Side-chain changes in a nanobody against an Smr domain-containing protein

Our target was an Smr domain-containing protein from Lentisphaerota, possibly just one domain of it, with this sequence: MSSKKNKKVMYHYDMELDLHGCNAEDAIVLLDRTILANENSSIMVIHGKGSGILRRAVRDFLKGNRFVRDVHYGEDINIIGADGITVVYTL

The site was a largely helical surface, bordered by a strand and loops. Our series of nanobody variants began from this sequence: EVQLVESGGGLVQPGRSLTLSCAASGFTFSGVFSGWYRQAPGKQRELVAAIYRRYTIYADSVKGRFTISRDNAKNSIYLQMNSLRPEDTALYYCAAFLPGKAEPYWGQGTQVTVSS

Predicted complex (target, then binder):
Amino acid sequence: MSSKKNKKVMYHYDMELDLHGCNAEDAIVLLDRTILANENSSIMVIHGKGSGILRRAVRDFLKGNRFVRDVHYGEDINIIGADGITVVYTL
Amino acid sequence: EVQLVESGGGLVQPGRSLTLSCAASGFTFSGVFSGWYRQAPGKQRELVAAIYRRYTIYADSVKGRFTISRDNAKNSIYLQMNSLRPEDTALYYCAAFLPGKAEPYWGQGTQVTVSS
């Protein structure tokens, strides 16, 4: 019973990486290794909203990362969970 | 010297189970991002499951069927593979990302073949 037909769901993701509840240091290790481990893939990163600390750490880490092809912020692509999510496309 | 030694691969029928094991020497798995990758002929190597501290990660294609675990006393990680399908057929590798290294250490792999 998927209702994805009526949502503007524009992406497939190959892997979900749930970082909510992680401290920022552990989260960045998980993110870094997951990016390196998943070439030519899409990763749905769930960091949550909270105080914004984890979200900022994740998004700052992704900027300029040479193994990242593209990044879509959840709030910009109209998905459930919006600003608690970042979608990463790896090289 | 860092070594990773996989075992537990084999030929099994669809729907059956296998447990893969990976024993490490030269480092301890505790606190190390490590996991299982697989590569089928003609395909790129893909992450199947990983473990780091209390956190686990699974490829969407195996979620709910495979379980990664770590036994710190035996310095080993495991992959319990249930409900095996023909598309799970691949060479399975153990890997570990030690601190300060961009490239993981790899085992030599263990073959899993799921065929009726």

Every structure and binding outcome here came from computational prediction, and none was measured. Residues are numbered sequentially along each chain, without an antibody numbering scheme.

In the starting model, the binder's CDR2 loop gathered Tyr52, Arg53 and Tyr55 around target Asp26. Phe33 of CDR1 lay against target Leu30 and Arg33, while Phe97 and Lys101 of CDR3 also reached Arg33. The nanobody's framework joined in through Tyr37, Leu47, Ile57 and Lys63. This design was our first lead, and each mutant was made from, and compared with, the current lead.

The first mutant, Tyr52Ile with Arg53Tyr, was predicted to be affinity-lowering. Tyr52 had hydrogen-bonded to target Asp26 and rested on Val29 and Leu30, while Arg53 had formed a salt bridge with Asp26. The mutant could not be placed reliably, so either loss may have mattered.

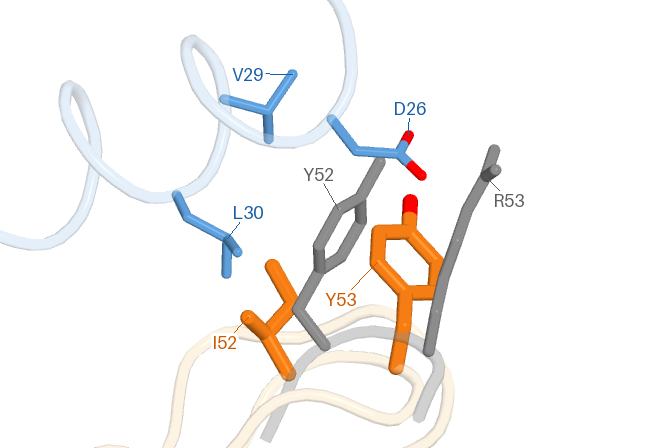
Tyr52Ile and Arg53Tyr, with old side chains in gray, new ones in orange, and target Asp26, Val29 and Leu30 in blue. The close-ups each come from a single predicted structure, whose polar contacts are dashed; the discussion ignores those that don't recur across predictions.

With Phe97Tyr in place, the target was predicted to be engaged better than by the current lead. This CDR3 ring kept its contacts with target Arg33 and Leu36 and now reached Ala37 too, perhaps helped by the added hydroxyl. The mutant became the current lead.

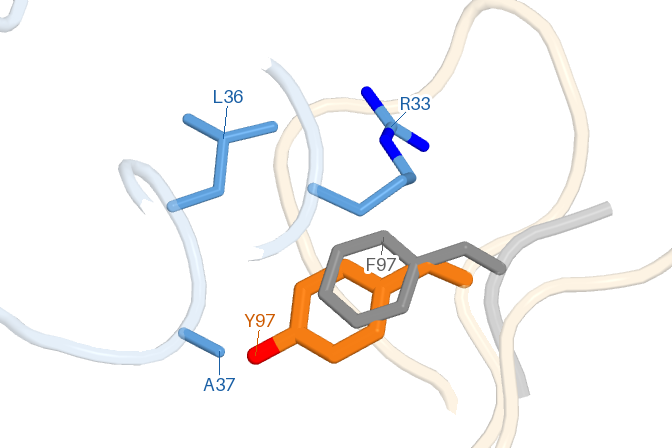
Phe97Tyr beside target Arg33, Leu36 and Ala37.

With Tyr52Ile alone, the modelled complex seemed far more loosely bound. The tyrosine had covered target Asp26, Val29 and Leu30, and no dependable pose emerged without it. Isoleucine is hydrophobic too, but its short, branched shape probably could not stand in for a flat ring.

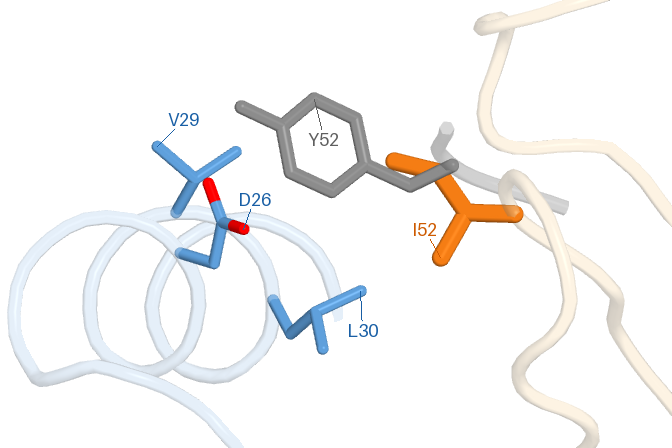
Tyr52Ile beside target Asp26, Val29 and Leu30.

The prediction flagged Tyr52His with Lys101Tyr as probably much looser than the current lead. Tyr52 had sat on that same helical patch, and Lys101 had made a backbone hydrogen bond to target Arg33. The new arrangement was too uncertain to show what became of either contact.

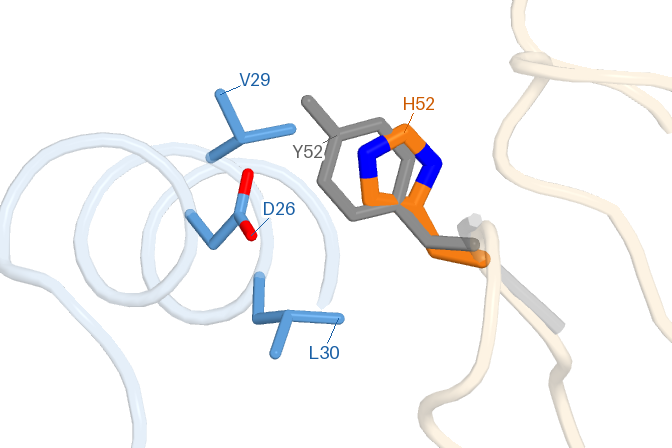
Tyr52His near target Asp26, Val29 and Leu30.

When Arg53Lys and Ala102Ile were applied, binding was expected to strengthen. Lysine preserved the salt bridge to target Asp26. In CDR3, Ala102 had touched target Leu36, whereas the larger isoleucine met Phe67, a natural hydrophobic partner. That may have been the gain, though the mutations were not separated here. Both passed into the current lead.

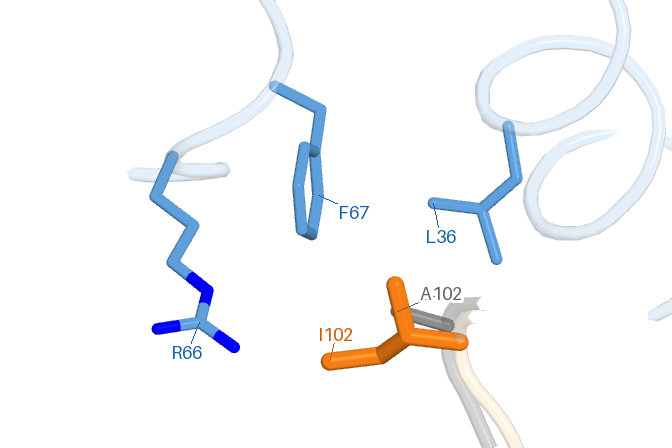
Ala102Ile with target Leu36, Arg66 and Phe67.

With Tyr52Phe and Lys101Glu installed, the nanobody was predicted to be an equivalent binder. Phenylalanine covered target Asp26, Val29 and Leu30 as tyrosine had, suggesting that the ring mattered more than its hydroxyl. Glu101 kept the backbone hydrogen bond to target Arg33. Neither mutation was adopted from this mutant.

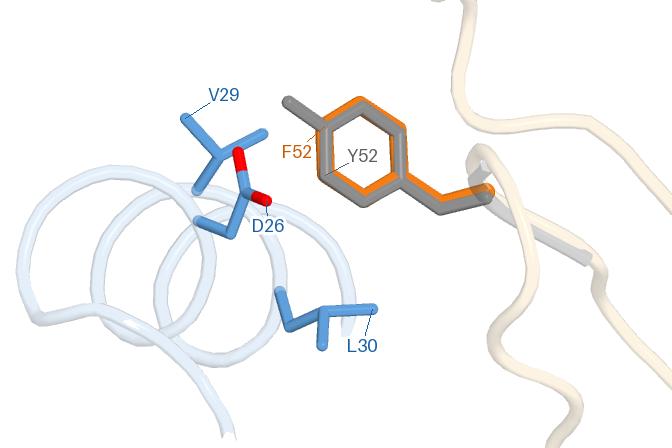
Tyr52Phe beside target Asp26, Val29 and Leu30.

The mutant combining Tyr55His and Lys101Glu was computed to be affinity-preserving. The smaller ring stayed against target Cys22 and Leu30 but gave up Asp26, and the backbone bond at binder position 101 survived. Position 55 apparently had some latitude, and the current lead stood.

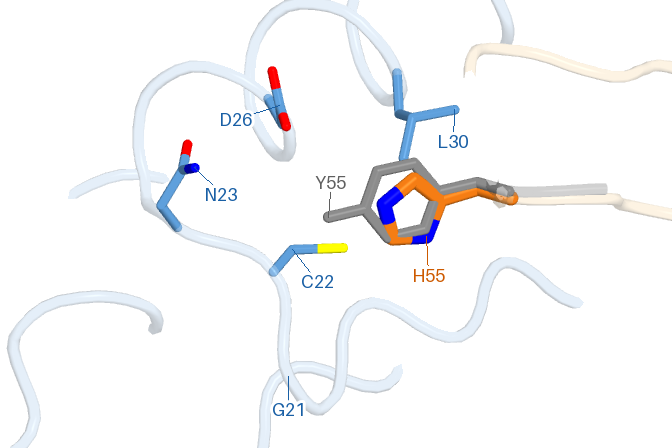
Tyr55His among target Gly21, Cys22, Asn23, Asp26 and Leu30.

With Phe33Leu and Arg54Tyr in place, predicted engagement was far worse than with the current lead. Binder Phe33 had leaned on target Leu30 and Arg33, while Arg54 in CDR2 had only grazed target Gly21. Losing the ring seemed the likelier cause, but two mutations and no trustworthy pose left that open.

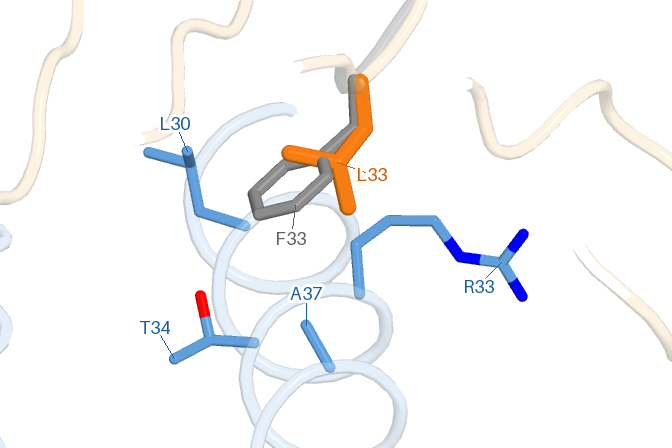
Phe33Leu laid onto the earlier design's pose, with target Leu30, Arg33, Thr34 and Ala37.

With the reversions Lys53Arg and Tyr97Phe, the modelled complex seemed about as tightly bound. Arginine retained the salt bridge to target Asp26, so either positive side chain appeared to serve. Phe97 kept target Leu36 and Ala37 but not Arg33, and binder Ile57 lost touch with target Thr34. The current lead was unchanged.

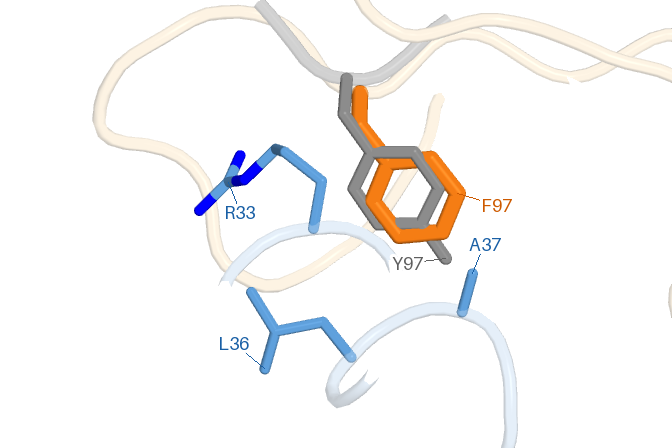
Tyr97Phe beside target Arg33, Leu36 and Ala37.

The prediction marked Phe33Val with Tyr55Asn as probably far looser than the current lead. Both rings had rested on target Leu30, with Phe33 also meeting target Arg33, and Tyr55 meeting Cys22 and Asp26. The smaller replacements plausibly left Leu30 poorly covered, although no reliable structure was available to confirm it.

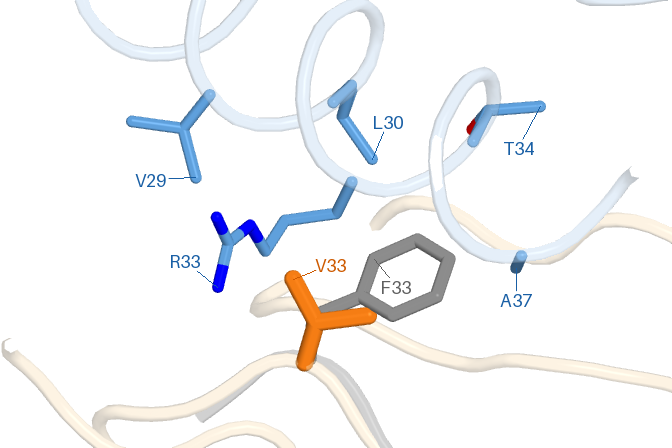
Phe33Val laid onto the earlier design's pose, with target Val29, Leu30, Arg33, Thr34 and Ala37.

When Tyr52His was applied by itself, binding was expected to weaken sharply. Histidine still touched target Val29 and Leu30 but no longer reached Asp26. Set beside the isoleucine and phenylalanine mutants, this suggested a need for a full-sized hydrophobic ring, with histidine too small or too polar.

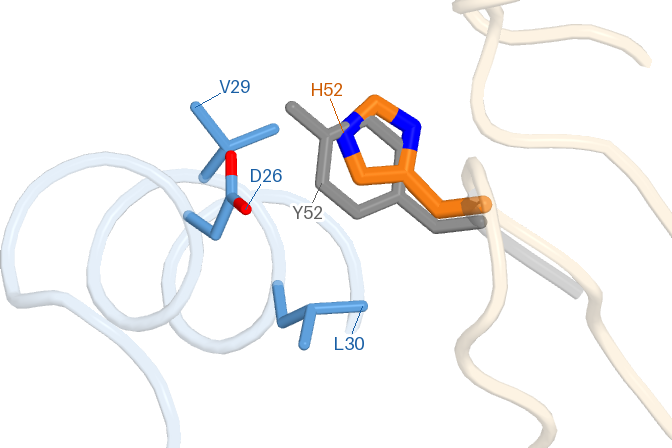
Tyr52His with target Asp26, Val29 and Leu30.

With Tyr97Phe and Lys101Glu installed, the nanobody was predicted to be a superior binder. Phe97 held on to target Leu36 and Ala37 while releasing Arg33, Glu101 kept its backbone bond, and binder Phe33 gained contact with target Ala37. A negative charge might suit the neighborhood of target Arg33, but each mutation had already appeared in pairings that made little difference, so neither could take sole credit. This mutant became the current lead.

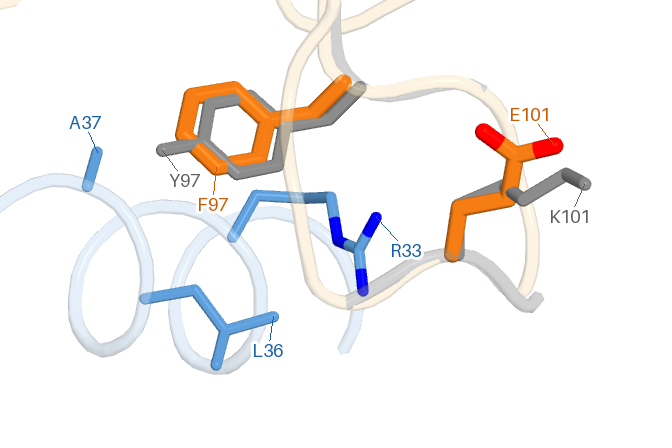
Tyr97Phe and Lys101Glu with target Arg33, Leu36 and Ala37.

The mutant carrying Phe33Trp and Ile102Tyr was computed to be strongly affinity-lowering. Tryptophan kept target Arg33 and Ala37 but lost Leu30. Tyr102 touched target Leu36 as well as Phe67, and binder Ile57 picked up target Leu17. Despite those additions, one or both of the bulkier side chains may have spoiled the fit.

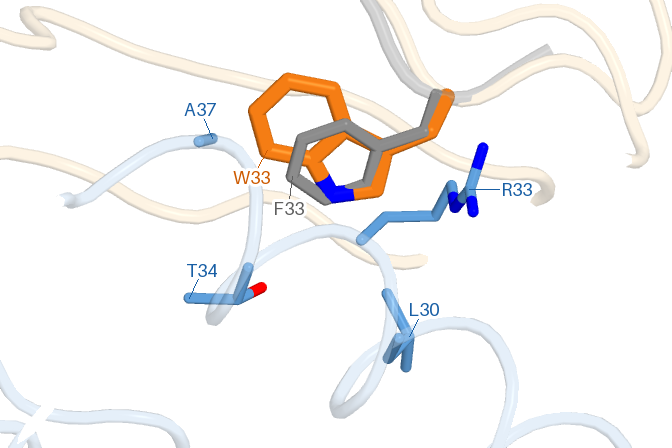
Phe33Trp among target Leu30, Arg33, Thr34 and Ala37.

With Tyr52Asn and Arg54Thr in place, the target was predicted to be engaged far less well. The ring over target Asp26, Val29 and Leu30 was gone, as was the arginine that had brushed Gly21. The mutant found no convincing pose, consistent with the other losses of a six-membered ring at binder position 52.

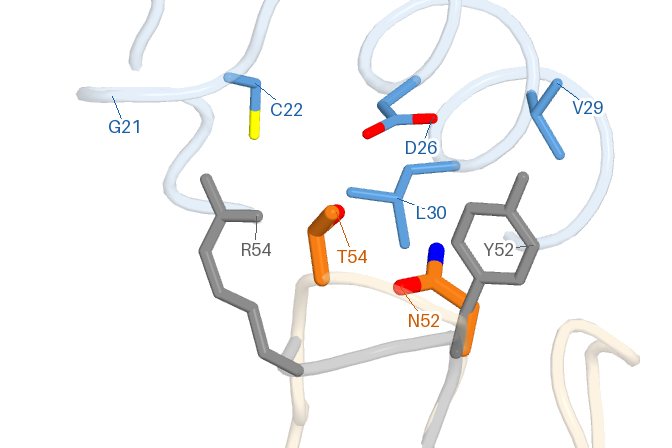
Tyr52Asn and Arg54Thr laid onto the earlier design's pose, with target Gly21, Cys22, Asp26, Val29 and Leu30.

With Tyr55Trp, the modelled complex seemed about as firmly held. Tryptophan still covered target Cys22, Asp26 and Leu30, though without the hydrogen bond that tyrosine made to Asp26 in the current lead. Binder Phe33 also gained target Thr34. The bond was apparently dispensable or compensated for, and tyrosine stayed.

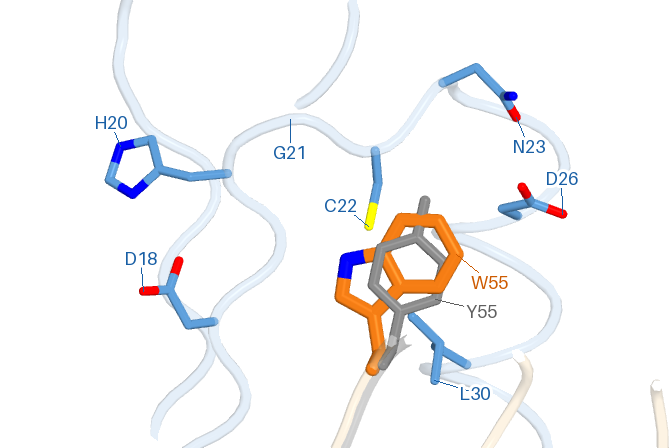
Tyr55Trp among target residues including Cys22, Asp26 and Leu30.

The prediction flagged Lys53Glu with Glu101Arg as probably much looser than the current lead. Glu53 lost the salt bridge to target Asp26 and made no lasting contact. Arg101 kept the backbone bond to target Arg33, and binder Ile57 gained target Leu17. Each mutation matched the charge of its position's target partner, so repulsion at either place could have added to the cost of the broken bridge.

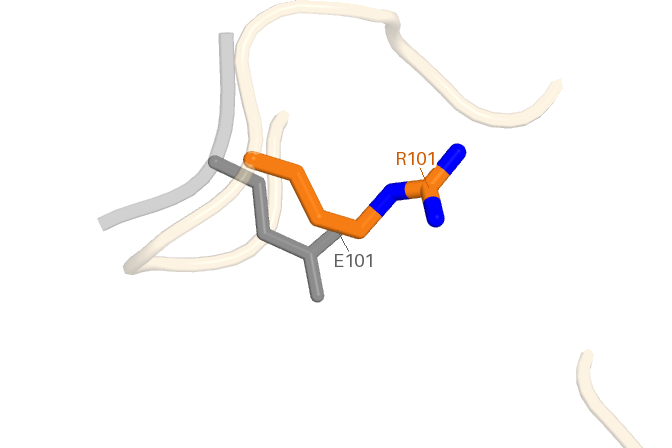
Glu101Arg, with no target residue near enough to be drawn.

When Lys53Phe and Arg54Glu were applied, binding was expected to weaken. The salt bridge to target Asp26 and the faint touch on Gly21 disappeared, and neither new residue settled against the target, though binder Ile57 again reached target Leu17. Removing positive charge from this loop was a plausible cause.

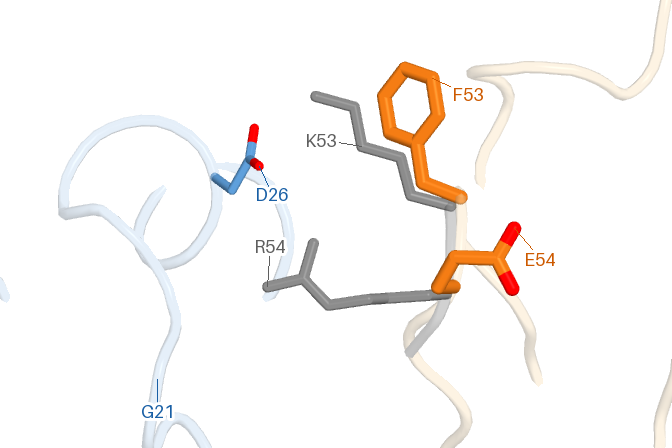
Lys53Phe and Arg54Glu with target Gly21 and Asp26.

The best design overall was therefore the one produced by Tyr97Phe with Lys101Glu: EVQLVESGGGLVQPGRSLTLSCAASGFTFSGVFSGWYRQAPGKQRELVAAIYKRYTIYADSVKGRFTISRDNAKNSIYLQMNSLRPEDTALYYCAAFLPGEIEPYWGQGTQVTVSS

Since position 97 had returned to phenylalanine, it differed from the start by Arg53Lys, Lys101Glu and Ala102Ile. It was predicted to bind far better than the start, with moderate confidence in the modelled interface.

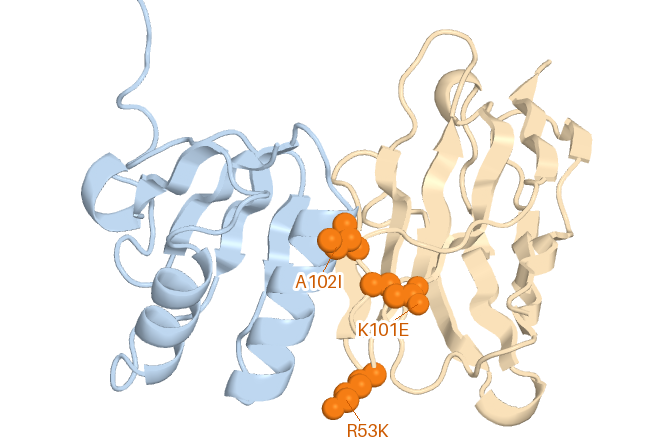
The whole final complex, with the target pale blue, the binder pale orange, and side chains that differ from the start as orange spheres.

So what did this target want from a binder? The predictions favored aromatic cover around target Leu30: phenylalanine at binder position 33, tyrosine or phenylalanine at 52, and a ring at the more tolerant 55, where histidine and tryptophan also served. They favored lysine or arginine at 53, facing target Asp26. In CDR3, the preferred combination was Phe97 on target Leu36 and Ala37, Glu101 with its backbone bond to target Arg33, and Ile102 against target Phe67. The framework contacts, including the salt bridge from Lys63 to target Glu16, were never tested by mutation. The predictions argued against smaller or non-aromatic residues at 52 and, on the evidence of paired mutations only, against shrinking or enlarging Phe33 or giving up the positive charge at 53.